Nanobody variants against a topoisomerase 6 catalytic domain

The target is the Topo IIA-type catalytic domain of type 2 DNA topoisomerase 6 subunit A from Natronomonas pharaonis: TEDEIARERLIELASDFYDQFAEGEVPTMEIPTRTKSNIVFDEDKDVWVYGDRTSTRSANSVRGAQKLLKAIYTIEFLADQLEQGRSSTLRELYYLSESWDEERAQFNDQDESNQLVEDLEIVSKVTREDFHMRPEESGA

The starting nanobody, numbered sequentially rather than by an antibody scheme: QLQLVESGGGLVQAGGSMRLSCAASGTSLVYFMGWHRQAPGKQRELVAKIILRKTYYDDSVKGRFTISRDNTKNTVYLQMNSLKVEDTAVYYCAALADDEGFPVYWGQGTQVTVSS

Folding the sequences together gives this model.
Amino acid sequence: TEDEIARERLIELASDFYDQFAEGEVPTMEIPTRTKSNIVFDEDKDVWVYGDRTSTRSANSVRGAQKLLKAIYTIEFLADQLEQGRSSTLRELYYLSESWDEERAQFNDQDESNQLVEDLEIVSKVTREDFHMRPEESGA
Amino acid sequence: QLQLVESGGGLVQAGGSMRLSCAASGTSLVYFMGWHRQAPGKQRELVAKIILRKTYYDDSVKGRFTISRDNTKNTVYLQMNSLKVEDTAVYYCAALADDEGFPVYWGQGTQVTVSS
């Protein structure tokens, strides 16, 4: 059921994009601002996380459109992974993106794919582990 | 750039079946596709959409209509079974494409008329 919830959250995000576009609106995402002043300590998890400040990403610019495109492809991959009961690492996601049929959706480097997965965790309110993303093994 | 052309509409008796097609032509990659319909005097409404590989249906058509996509022909289909008079409408194909600004393209529409 956790897999079903995580998959549903991802697909709802993509479905909202379609609905917004079909109504003539420009889809947006609210992403935590990645600055020192937006980092807070989560005492329950004993880790540092981003706080409440966000930035809005939208499809009304070339950069925003490309990030949304990458998000759409990544959502498809994660939703399929959840449905099939498979798992992957962030490195594997990056490598897989090189086989995507749209070059503009491919990640430029692994830092970009890592950041997008982090963004999706926050927007969908589920963790990367809930998407079946495994941590990288040492020395890999 | 993308053009959508619907086909397959026409007149059909209640209880019958009909298959609509929407062919996309152009250079754009098509991400999400859907079918909408507009009955006289009503607003255009979603009938079915295919988001990545996930299908969604309006409750009024669930179990009777099936959306599918053939990526090799860049074509989306709507199989309509057990048609009812209330399904009468102009059916529009829509597609979200990878052009700048993520435009939604709409077809010209195809008339479906279900007679009792």

All structures and verdicts on binding here come from computation, and none from experiment.

Q: Binder Gly34 grazes target Tyr18, while binder Phe102 rests against target Phe21, Ala59, Ala65 and Leu69. What does G34A+F102I do?

A: It ranks far worse than the start, with no reliable placement on the target. An added methyl may crowd Tyr18, though neither substitution is tested alone.

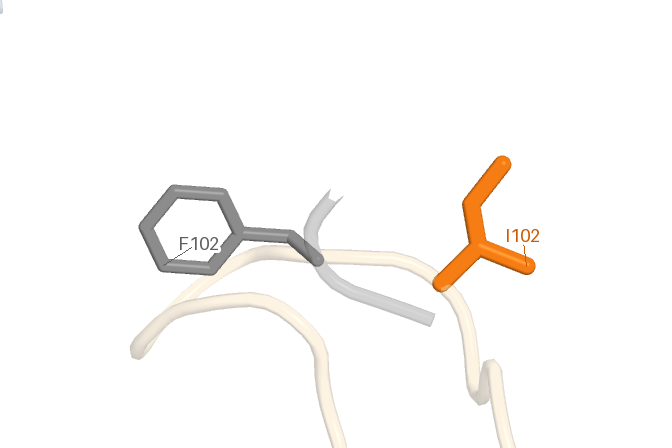
F102I, with no target residue near enough to draw; close-ups show old side chains gray, new ones orange and target residues blue. These views use one predicted model apiece and draw its polar contacts as dashes; the description keeps to bonds found in a majority of the models.

Q: Binder Leu29 touches target Tyr73, and binder Ile51 lies against target Ala14, Ser15 and Tyr18. How does L29Y+I51W+F102M fare, again replacing Phe102?

A: The modelled interface deteriorates severely, leaving no trustworthy pose. Tryptophan may be too bulky against the target helix, but any of the three could be responsible.

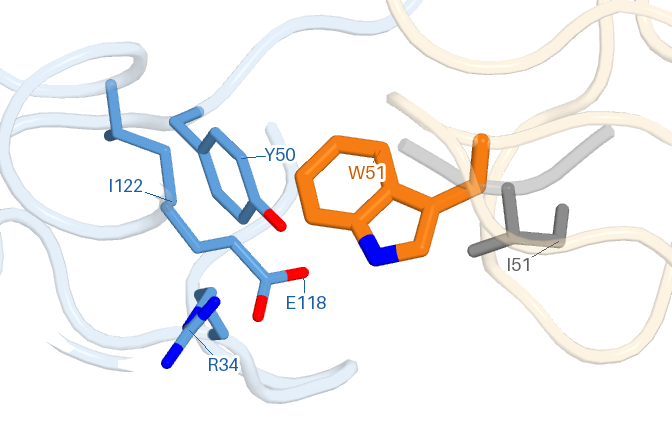
I51W, with the old binder overlaid on the new pose, and target Arg34, Tyr50, Glu118 and Ile122.

Q: Binder Lys49 hydrogen-bonds to target Ser15, touches Tyr18 and pairs with Asp19, while binder Gly101 skims target Phe21. What follows from K49M+G101L?

A: This variant comes out far behind in the prediction and cannot be placed confidently. Methionine lacks lysine's charged amine, a plausible cause, although leucine might also distort CDR3.

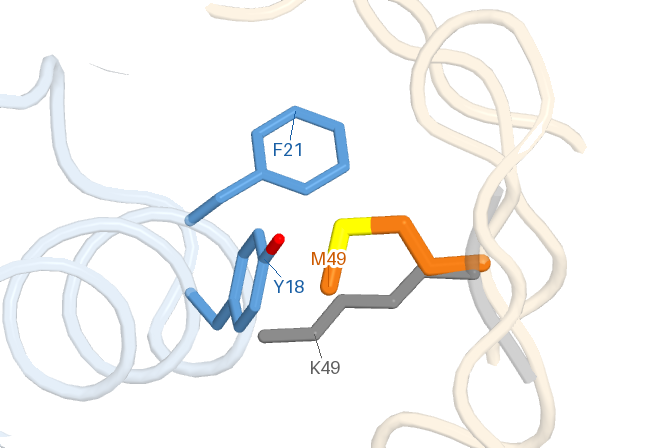
K49M, overlaid in the new pose, with target Tyr18 and Phe21.

Q: Binder Met33 and Ala94 scarcely reach target Tyr18. Where does M33F+A94W rank?

A: It ranks slightly lower. Phe33 remains peripheral, while Trp94 covers target Tyr18, Phe21 and Ala22. Despite gains elsewhere, binder Trp106 loses target Ala22 and binder Tyr56 loses target Ser15, so the added bulk may displace existing packing.

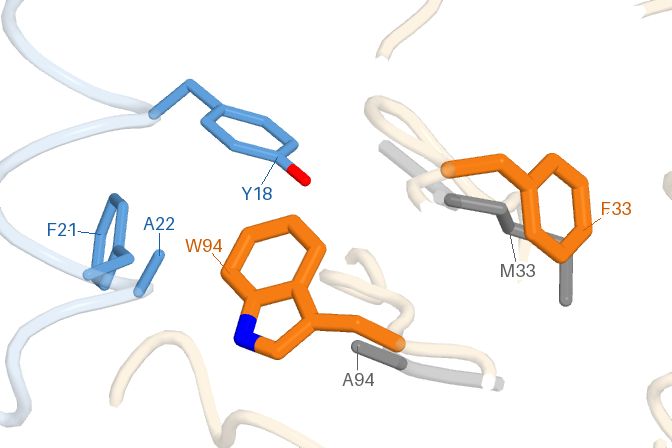
M33F+A94W with target Tyr18, Phe21 and Ala22.

Q: Binder Arg53 forms a salt bridge with target Asp80, and binder Ile51 sits on target Ala14, Ser15 and Tyr18. What about I51M+R53Y?

A: It underperforms badly in silico, yielding no credible complex. Position 51 may prefer a branched aliphatic side chain, or tyrosine may fit poorly at 53.

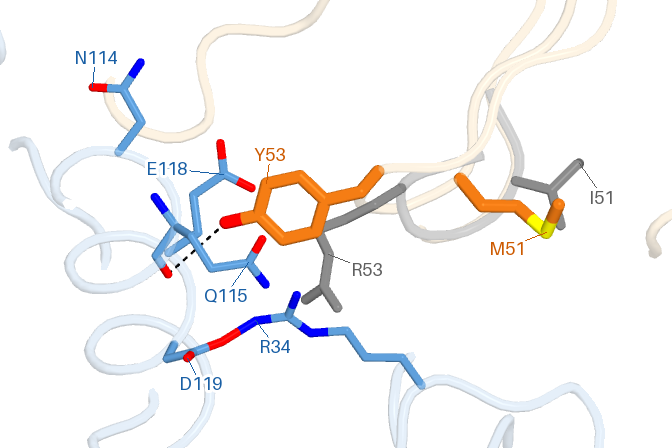
I51M+R53Y, overlaid in the new pose, with target Arg34, Asn114, Gln115, Glu118 and Asp119.

Q: Binder Tyr56 touches target Ile11 and Ser15. Binder Asp98 sits near the like-charged target Glu102 and has a backbone hydrogen bond to target Arg104. How does Y56W+D98N compare?

A: It ranks about level, so the start remains the best design so far. Trp56 adds target Glu12, and Asn98 keeps the backbone bond, leans on Arg104 and hydrogen-bonds to Glu102. These seemingly helpful contacts do not explain the tie.

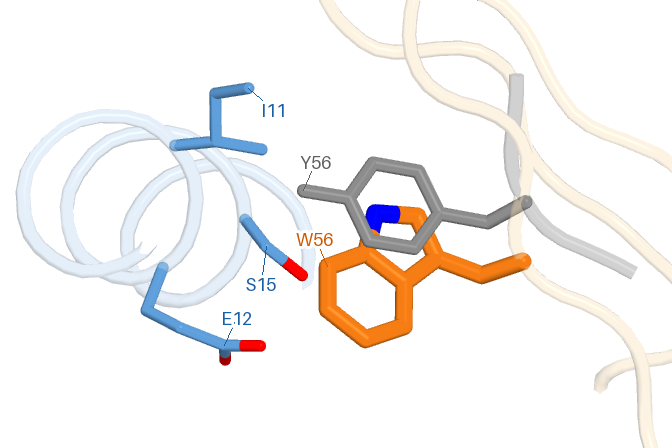
Y56W with target Ile11, Glu12 and Ser15.

Q: Binder Tyr31 lies against target Leu69 and Tyr73, and binder Phe102 against target Phe21, Ala59, Ala65 and Leu69. What does Y31F+F102L do?

A: The modelled interface improves, and both substitutions are carried forward. Phe31 adds target Ile72, while Leu102 trades the two alanines for target Leu68. Together they probably fit this hydrophobic patch more closely.

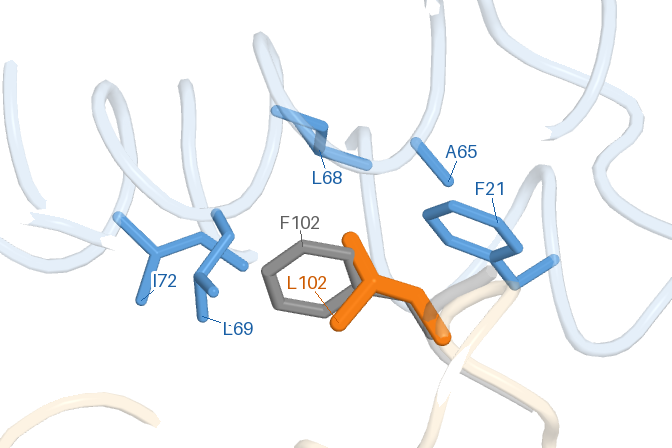
F102L, overlaid in the new pose, with target Phe21, Ala65, Leu68, Leu69 and Ile72.

Q: Binder Arg53 now pairs with target Glu83, while binder Tyr56 and Asp98 keep their original contacts. How does R53G+Y56F+D98L fare?

A: It comes out ahead in the prediction and becomes the best design so far. Gly53 makes no lasting contact, Phe56 retains target Ile11 and Ser15, and Leu98 meets target Leu69 and Glu102. Exchanging charge repulsion for nonpolar packing may help, though the credit cannot be divided. The salt bridge appears dispensable.

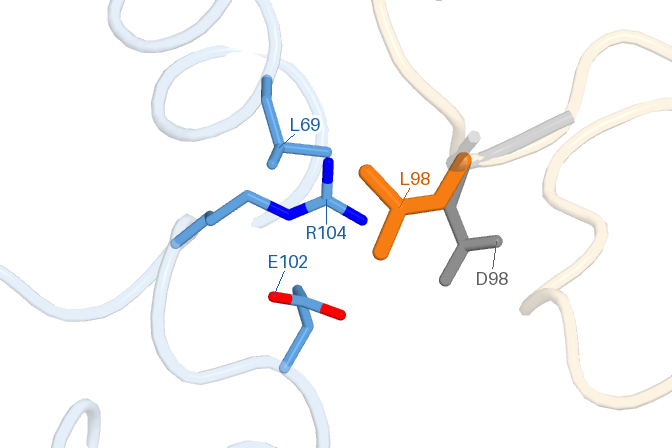
D98L with target Leu69, Glu102 and Arg104.

Q: Binder Pro103 brushes target Phe21, and binder Val104 contacts target Phe21 and Ala22. Where does P103R+V104F rank?

A: It ranks higher, and both substitutions stay. Phe104 extends to target Tyr18, while Arg103 finds no steady partner. Binder Glu100 gains a backbone hydrogen bond to target Arg104, and binder Leu102 loses target Leu69. Broader aromatic packing or a loop freed of proline could explain the gain.

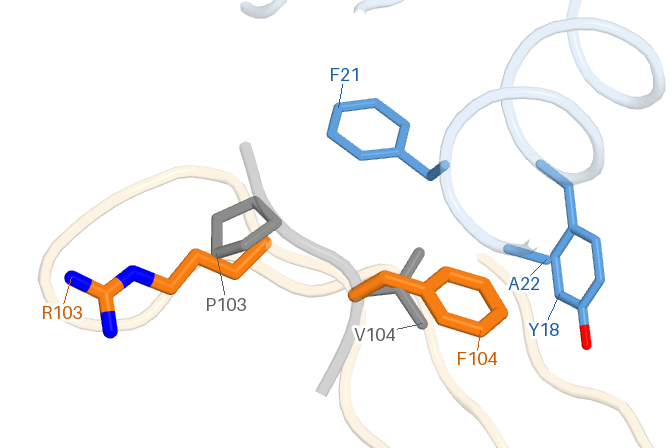
P103R+V104F with target Tyr18, Phe21 and Ala22.

Q: Binder Phe31 now touches target Leu69, Ile72, Tyr73 and Glu76, and binder Leu102 touches target Phe21, Leu68 and Ile72. What follows from F31Y+L102V?

A: The ranking hardly moves, and neither is kept. Tyr31 hydrogen-bonds to Tyr73 but leaves Glu76, while Val102 reaches only Phe21 and Leu69. The new bond may offset lost packing.

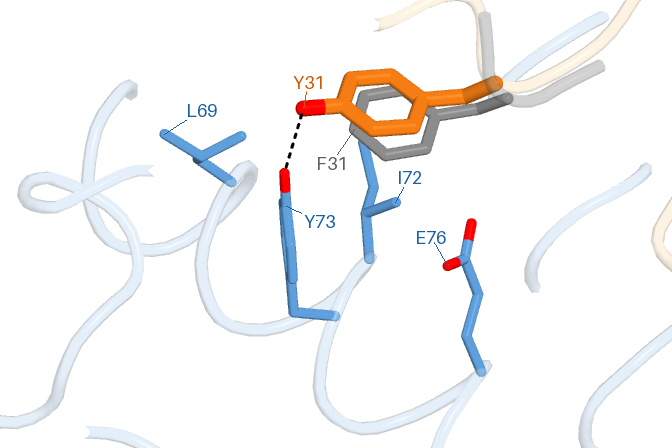
F31Y with target Leu69, Ile72, Tyr73 and Glu76.

Q: Binder Ile51 covers target Ile11, Ala14, Ser15 and Tyr18, sharing Ile11 and Ser15 with binder Phe56. How does I51L+F56S compare?

A: It roughly ties with the best design so far and is set aside. Leu51 preserves isoleucine's contacts, while Ser56 loses touch with the target. The ring at 56 seems nonessential, perhaps because binder Leu52 picks up target Ala14 and Ile75.

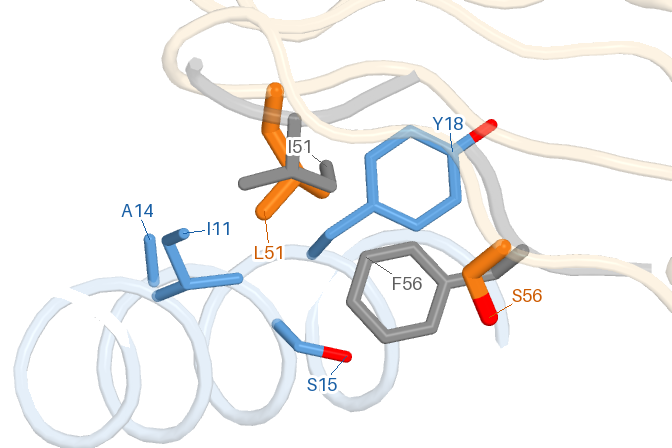
I51L+F56S with target Ile11, Ala14, Ser15 and Tyr18.

Q: Binder Lys49 still engages target Ser15, Tyr18 and Asp19. Binder Leu52 touches target Ile11 and Glu76, with a backbone hydrogen bond to Arg7. What does K49F+L52N do?

A: It ranks far lower, and no dependable pose emerges. Both variants lacking Lys49 fall sharply, suggesting that its polar contacts matter, although each carries a second substitution.

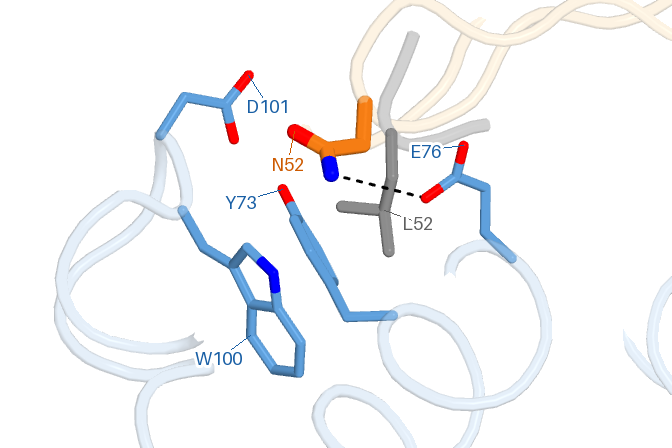
L52N, overlaid in the new pose, with target Tyr73, Glu76, Trp100 and Asp101.

Q: Binder Leu29 now only grazes target Tyr73, Asp101 and Glu102, and binder Arg103 has no stable contact. What about L29R+R103E?

A: It slightly outperforms the best design so far in silico and replaces it. Arg29 lies against Tyr73, hydrogen-bonds to it and forms salt bridges with target Glu76 and Asp101. Glu103 stays unengaged. A long, positive side chain likely suits this acidic patch, though binder Lys54 loses its salt bridge to target Glu8.

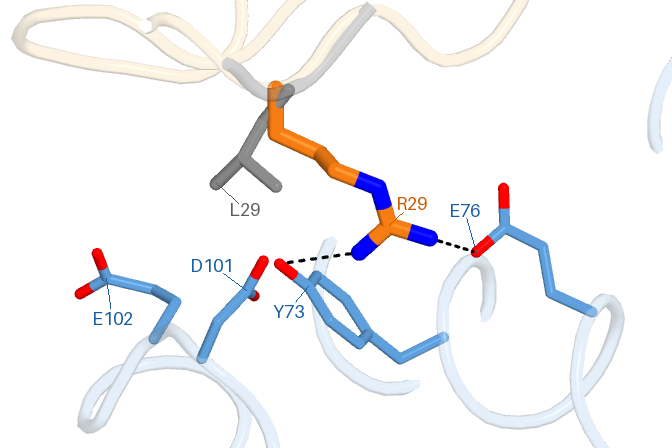
L29R with target Tyr73, Glu76, Asp101 and Glu102.

Q: Binder Leu52 still meets target Arg7, Ile11 and Glu76, while binder Leu102 nestles among target Phe21, Leu68, Leu69 and Ile72. How does L52S+L102I fare?

A: The prediction is essentially unchanged, so neither is adopted. Ser52 keeps Arg7 and Ile11 and hydrogen-bonds to Glu76, while Ile102 loses Ile72. Binder Lys54 regains target Glu8, so polar gains may balance reduced packing.

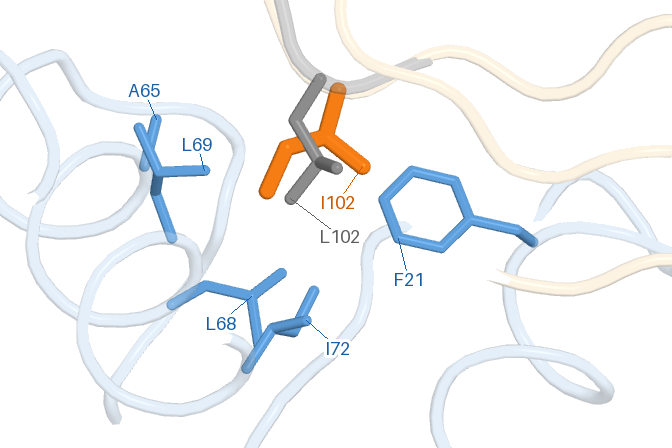
L102I with target Phe21, Ala65, Leu68, Leu69 and Ile72.

Q: Binder Leu98 touches target Leu69 and Glu102, binder Glu100 has its backbone bond to target Arg104, and binder Phe104 covers target Tyr18, Phe21 and Ala22. Where does L98F+E100G+F104V rank?

A: It ranks about the same and is not retained. Phe98 keeps leucine's partners, Gly100 hardly reaches Arg104, and Val104 loses Tyr18. New contacts, including binder Lys54 with target Glu8, may compensate.

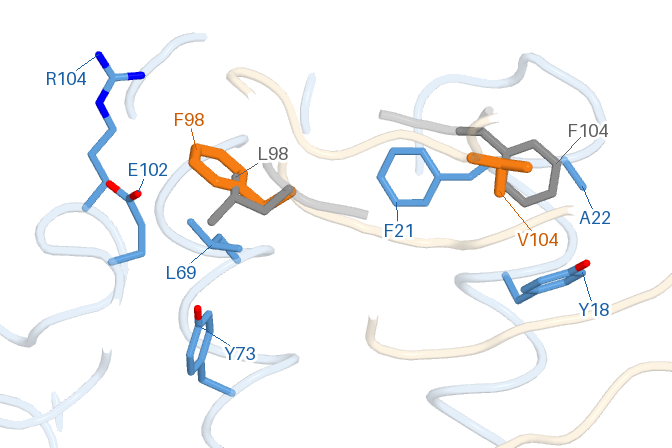
L98F+F104V with target Tyr18, Phe21, Ala22, Leu69, Tyr73, Glu102 and Arg104.

Q: Binder Ile51 spans target Ile11, Ala14, Ser15 and Tyr18, while binder Glu103 lacks a steady partner. What follows from I51V+E103N?

A: It comes out about even, and the best design so far stands. Val51 holds only Ala14 and Ser15, and Asn103 remains unengaged. A smaller branched residue appears tolerable at 51.

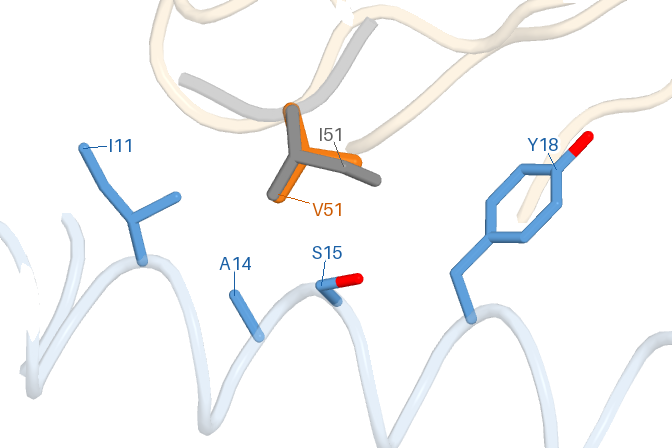
I51V with target Ile11, Ala14, Ser15 and Tyr18.

The best design overall carries L29R+Y31F+R53G+Y56F+D98L+F102L+P103E+V104F and ranks far better than the start, with a confidently predicted interface: QLQLVESGGGLVQAGGSMRLSCAASGTSRVFFMGWHRQAPGKQRELVAKIILGKTFYDDSVKGRFTISRDNTKNTVYLQMNSLKVEDTAVYYCAALALDEGLEFYWGQGTQVTVSS

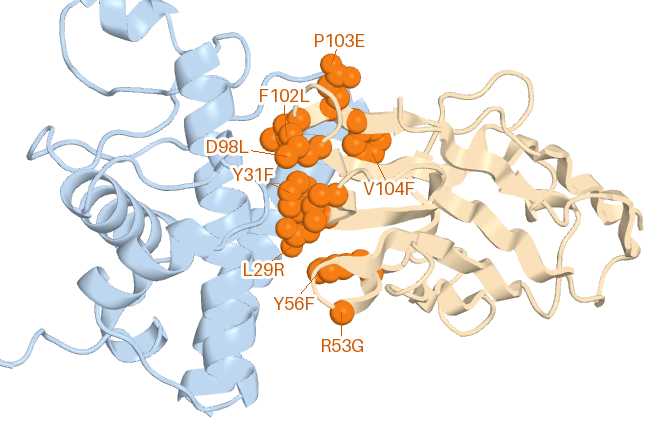
The final complex, with the target pale blue, the binder pale orange and side chains that differ from the start as orange spheres.

The predictions favor a binder that covers the target's helices with nonpolar side chains. Binder Phe31, Leu98 and Leu102 meet the patch around target Leu69, while binder Phe32, Leu96, Phe104 and Trp106 line target Ala14, Tyr18, Phe21 and Ala22. Binder position 51 suits a branched aliphatic residue, whether isoleucine, leucine or valine.

Around this packing, they favor matched polar groups: binder Lys49 with target Ser15 and Asp19, binder His36 and the Gly34 backbone with target Tyr18, and, more modestly, binder Arg29 with target Glu76 and Asp101. Binder positions 56 and 103 are permissive, and 53 needs no salt bridge.

The predictions argue against replacing binder Lys49 with a hydrophobic residue, enlarging Gly34, or placing tryptophan or methionine at 51, and more weakly against bulk at 94 or an acid at 98. Because every variant combines substitutions, each of these preferences remains an inference.